The surface covered by this nanobody is a largely helical patch on an SCP2 domain-containing protein from Mycobacterium, where nonpolar side chains lie among lysines and arginines. Everything said here about structure and binding is computed, not measured.

Target sequence: MTQTYPFLSEQWFGAVKDLLADGEPELPEPLRGLVVNVNVTDVGVQTTYRGCWFEPGFSDDAEAALTTTSQLAYDVMIEKNLALGVRAIATGKAKLKGDKTKMMKLRAVRPTAAQEAFEQCVREVTRL

Starting nanobody: EVQLVESGGGLVQAGGSLRLSCVASGIITDDDMMAWYRQPPGNERDWVATIWEDSTFYADSVKGRFTVSRDNAKNTLYLQMNSLEPEDTATYYCWDHLRDIWGQGTLVTVSS

Residues are numbered sequentially along each chain, not by an antibody scheme. Each candidate carries edits to the parent sequence, the best nanobody so far.

The first candidate is E53S+D100S. In the binder's CDR2, Glu53 forms a salt bridge with target Arg107, while Asp100 in CDR3 grazes target Lys100. The predicted affinity conferred by E53S+D100S trails that of the parent sequence by far. No reliable complex emerges, possibly because two negative charges are removed opposite a positive surface.

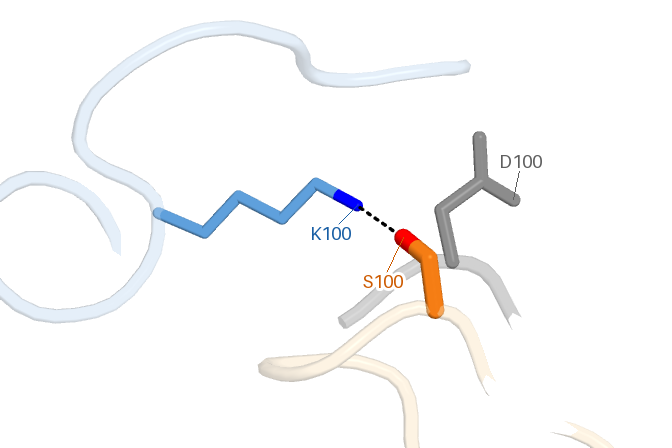
D100S beside target Lys100, with the old side chain gray, the new one orange and target residues blue. Each close-up shows one of several predicted models, with close polar atoms joined by dashes; the text goes by what most predictions agree on, which may be fewer bonds.

T50V+F57D alters CDR2, where Thr50 rests on target Ala90 and hydrogen-bonds to its backbone, and Phe57 lies against target Val86, Arg87 and Ala90. With these edits, the parent sequence is predicted to be far outperformed. Val50 keeps the Ala90 contact without the hydrogen bond, and Asp57 forms a salt bridge with Arg87. In the binder's framework, Tyr37 gains a hydrogen bond to the Ala90 backbone as Trp47 loses one. Charge pairing plausibly helps, though neither edit is tested alone. This becomes the parent sequence.

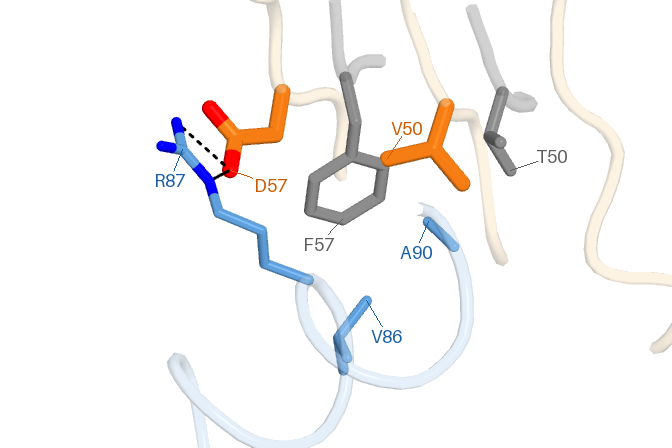
T50V+F57D with target Val86, Arg87 and Ala90.

In Y58F+D100T, the edited residues are Tyr58 of CDR2, which makes a backbone hydrogen bond to target Arg87, and Asp100, at the fringe of target Lys100. Predicted binding is far worse than that of the parent sequence, with no dependable placement. A backbone bond should not need the tyrosine hydroxyl, so the contacts explain little.

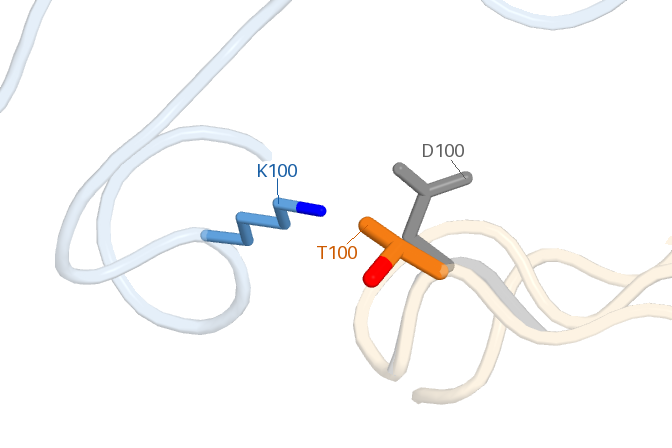
D100T near target Lys100, overlaid on the parent's pose.

D57Y+D100E replaces the salt-bridge partner of target Arg87 and lengthens the acid near target Lys100. Modelled affinity stands far below that of the parent sequence, and the pose is uncertain. Glutamate preserves the charge at position 100, so suspicion falls on the loss of Asp57.

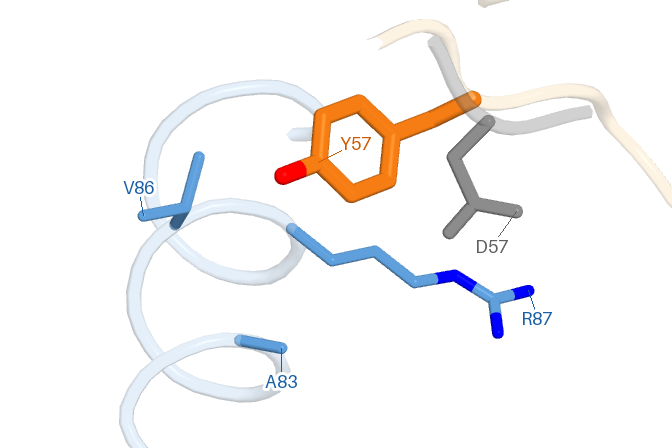
D57Y with target Ala83, Val86 and Arg87.

V50T+H97N changes Val50, which rests on target Ala90, and His97 of CDR3, which contacts target Ile89, Leu96, Lys100 and Met104 and makes a backbone hydrogen bond to Lys100. The pair leaves the nanobody a far weaker predicted binder, without a trustworthy pose. Threonine was compatible with a pose at the start, so the likelier problem is a small, polar asparagine facing a largely nonpolar pocket.

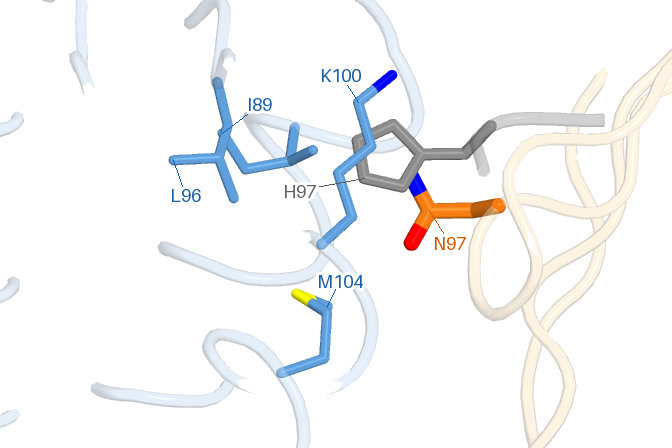
H97N with target Ile89, Leu96, Lys100 and Met104.

W95M+L98E edits CDR3, where Trp95 brushes target Ile89 and Ala90, and Leu98 brushes target Lys100 and Thr101. The expected affinity trails that of the parent sequence. Glu98 touches and hydrogen-bonds to Thr101, but Met95 makes no lasting contact, and the binder's His97 loses its packing against Leu96 and Lys100. The bulky originals may help brace the loop.

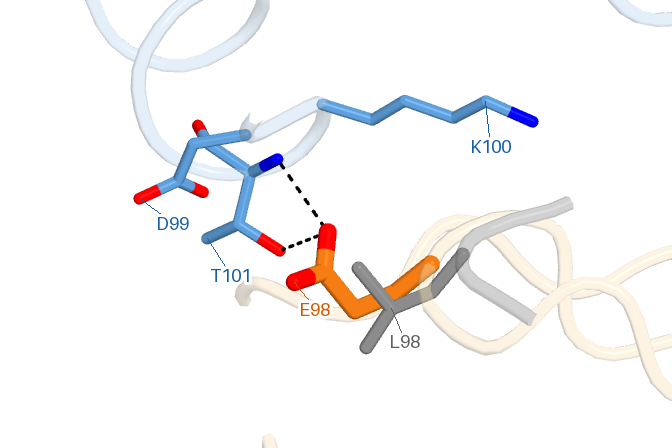
L98E with target Asp99, Lys100 and Thr101.

D57N+L98V neutralizes the partner of target Arg87 and shortens the leucine bordering target Lys100 and Thr101. If these edits go ahead, the parent sequence is predicted to be much the better binder. No convincing complex forms. Asparagine has nearly the shape of aspartate, which suggests that charge matters, although L98V may contribute.

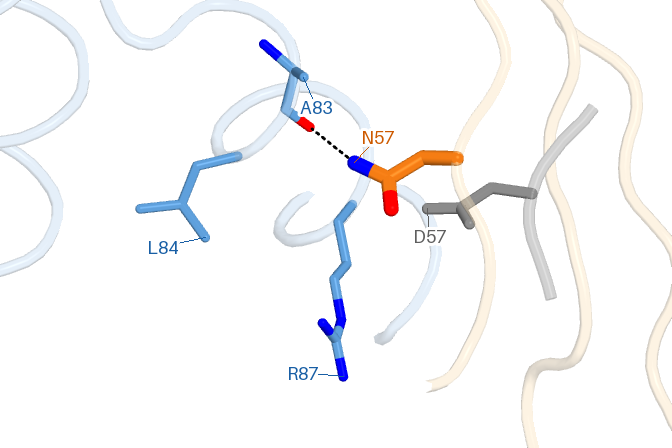
D57N with target Ala83, Leu84 and Arg87.

D31Q+D100V involves Asp31 of CDR1, which touches target Thr101 and forms a salt bridge with target Lys105, and Asp100, which skims target Lys100. Computed binding is far worse than that of the parent sequence, and the placement is unresolved. Removing acids opposite lysines probably costs electrostatic attraction.

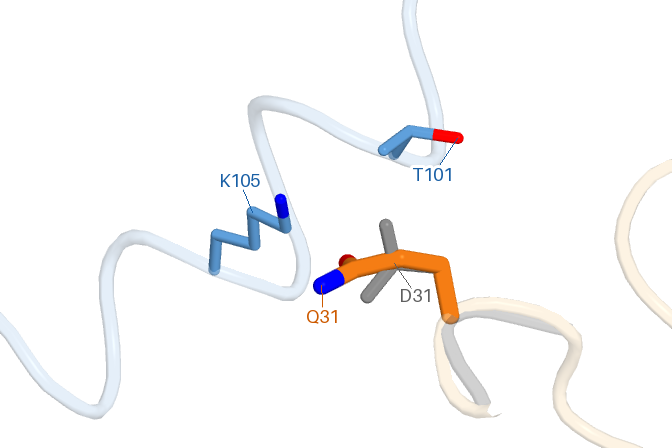
D31Q with target Thr101 and Lys105, overlaid on the parent's pose.

V50T+W52Y alters Val50, against target Ala90, and Trp52 of CDR2, against target Val86, Met104 and Arg107. Predicted affinity stands above that of the parent sequence. Thr50 retains Ala90, and Tyr52 retains Met104 and Arg107 but gives up Val86, while the binder's Trp47 loses its packing against Ala90. The smaller ring may fit more comfortably, but the contacts show no evident gain. Both edits are carried forward.

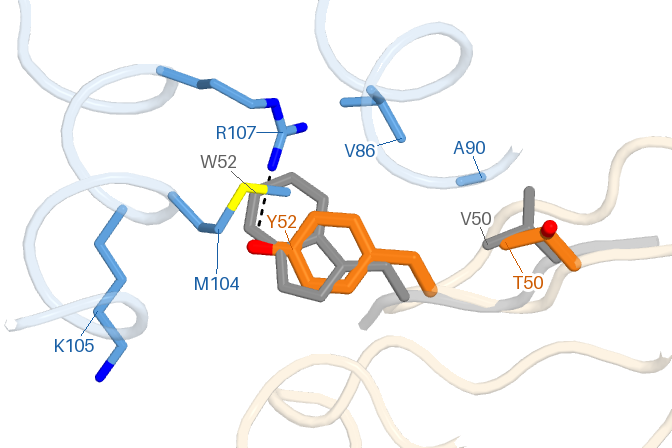
V50T+W52Y with target Val86, Ala90, Met104, Lys105 and Arg107.

D31K+Y58W reverses the charge paired with target Lys105 and enlarges the residue making a backbone bond to target Arg87. This leaves a much weaker binder in the prediction, with no reliable pose. Repulsion between lysines is a likely cause, though the bulk of tryptophan could also interfere.

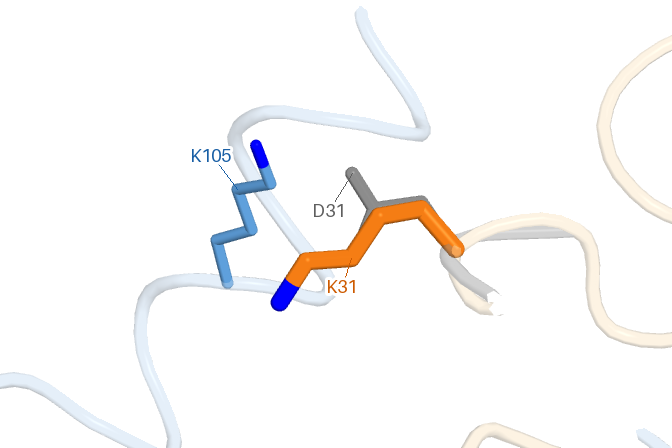
D31K beside target Lys105, overlaid on the parent's pose.

T50S+D57I changes Thr50, on target Ala90, and Asp57, which lies along target Arg87 and pairs with its charge. The modelled affinity trails that of the parent sequence by a wide margin. Ser50 keeps its contact and adds a hydrogen bond to the Ala90 backbone. Ile57 still touches Arg87 but cannot form a salt bridge, which is the probable cost.

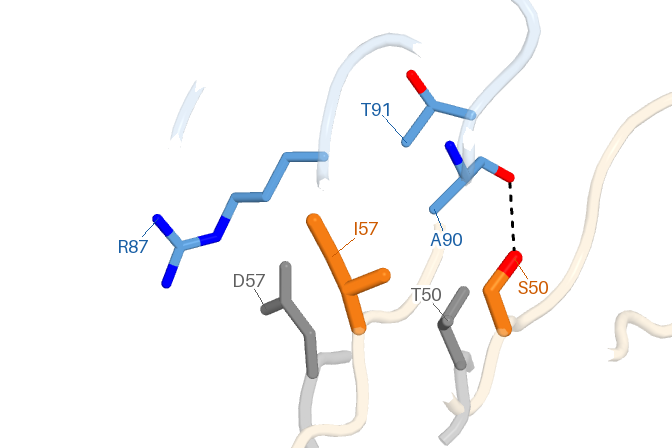
T50S+D57I with target Arg87, Ala90 and Thr91.

E53T+D57E edits the salt-bridge partners of target Arg107 and Arg87, respectively. Given these edits, the parent sequence is expected to remain far the better binder. Thr53 only skims Arg107. Glu57 preserves its bridge, yet Arg87 loses its packing with the binder's Trp47 and its backbone bond with Tyr58. The longer acid may displace the arginine, or the missing Glu53 charge may be responsible.

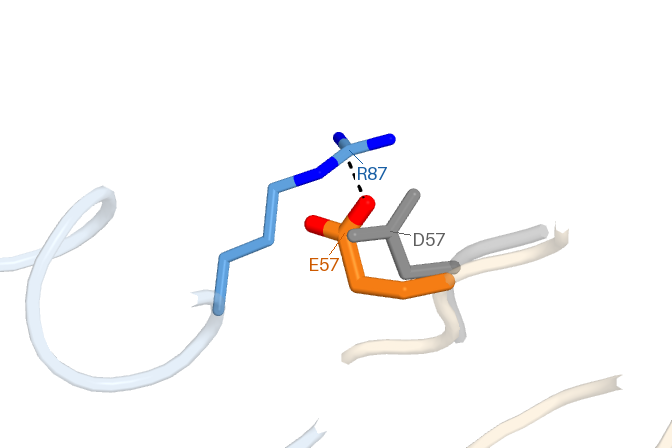
D57E with target Arg87.

T50S+H97F changes Thr50, on target Ala90, and His97, now contacting target Ile89, Lys100 and Met104. Predicted binding is better than that of the parent sequence. Ser50 touches Ala90 only lightly. Phe97 keeps the histidine's contacts, including the backbone bond to Lys100, and reaches target Leu96, while the binder's Leu98 settles against Lys100. A nonpolar ring probably fills this pocket better, although its effect is not isolated. This candidate becomes the parent sequence.

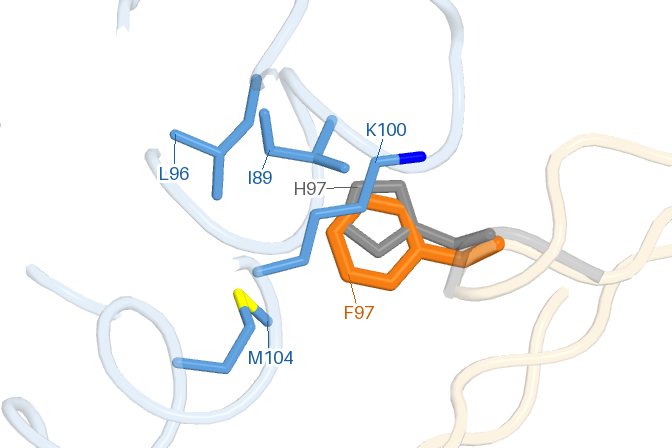
H97F with target Ile89, Leu96, Lys100 and Met104.

Y52L+D100T replaces the ring lying against target Met104 and Arg107, along with the acid grazing target Lys100. Computed affinity stands below that of the parent sequence. Leu52 touches Val86 and Arg107 but not Met104, and the binder's Tyr37 loses a hydrogen bond to the backbone of target Thr91. Thr100 hydrogen-bonds to Lys100, which apparently does not make up for the lost ring and charge.

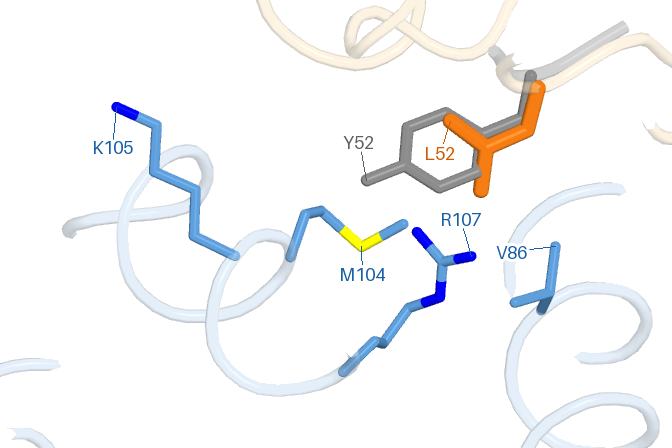
Y52L with target Val86, Met104, Lys105 and Arg107.

M33Y+S50M enlarges Met33 of CDR1, which rests on target Ile89 and Ala90, and Ser50, which brushes Ala90. The edits leave a far weaker predicted binder with no dependable pose. Two larger side chains may crowd the space around the alanine.

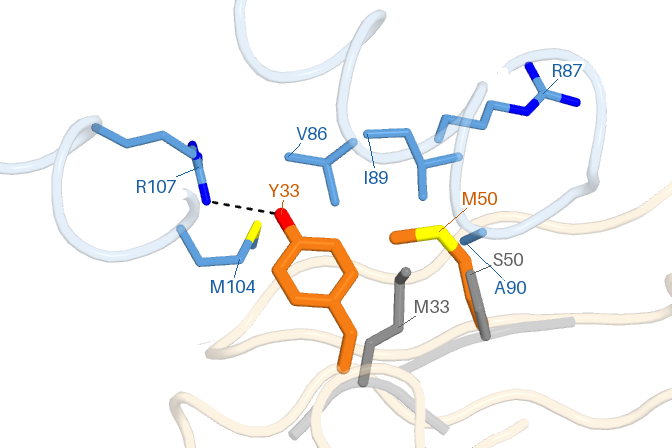
M33Y+S50M with target Val86, Arg87, Ile89, Ala90, Met104 and Arg107.

M33H+F97S changes Met33, on target Ile89 and Ala90, and Phe97, in the pocket of target Ile89, Leu96, Lys100 and Met104. The predicted affinity falls far short of that of the parent sequence, and the complex is uncertain. Both edits put polar groups opposite Ile89, and serine probably leaves the pocket unfilled.

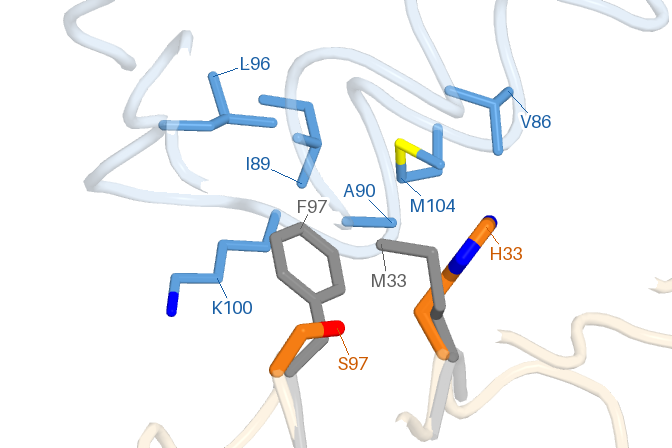
M33H+F97S with target Val86, Ile89, Ala90, Leu96, Lys100 and Met104, overlaid on the parent's pose.

The best design overall carries T50S+W52Y+F57D+H97F. It has a confidently modelled interface and is predicted to bind far better than the starting nanobody.

Final nanobody: EVQLVESGGGLVQAGGSLRLSCVASGIITDDDMMAWYRQPPGNERDWVASIYEDSTDYADSVKGRFTVSRDNAKNTLYLQMNSLEPEDTATYYCWDFLRDIWGQGTLVTVSS

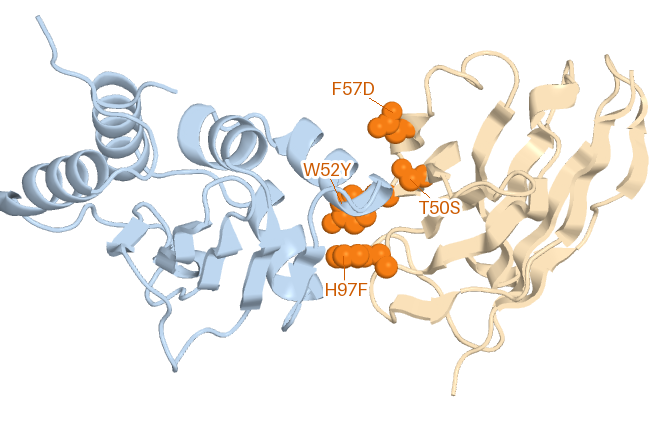
The final complex, with the target pale blue, the binder pale orange and side chains that differ from the start as orange spheres.

The predictions favor a nonpolar core flanked by acids. On the binder, Phe97 fills the pocket of target Ile89, Leu96, Lys100 and Met104, and Tyr52 lays a ring against Met104 and Arg107. Met33, Trp47 and Trp95 surround target Ala90, Tyr37 hydrogen-bonds to the backbone there, and a small residue suits position 50. Asp57 pairs with target Arg87, supported by the backbone bond from Tyr58, and Asp31 pairs with target Lys105. Glu53 and Asp100 also seem worth keeping, although neither makes a firm contact in the final model.

The predictions disfavor removing or reversing these charges, lengthening Asp57, placing small polar residues at position 97, and adding bulk around target Ala90. Because every candidate carries paired edits, each single-position preference remains an inference.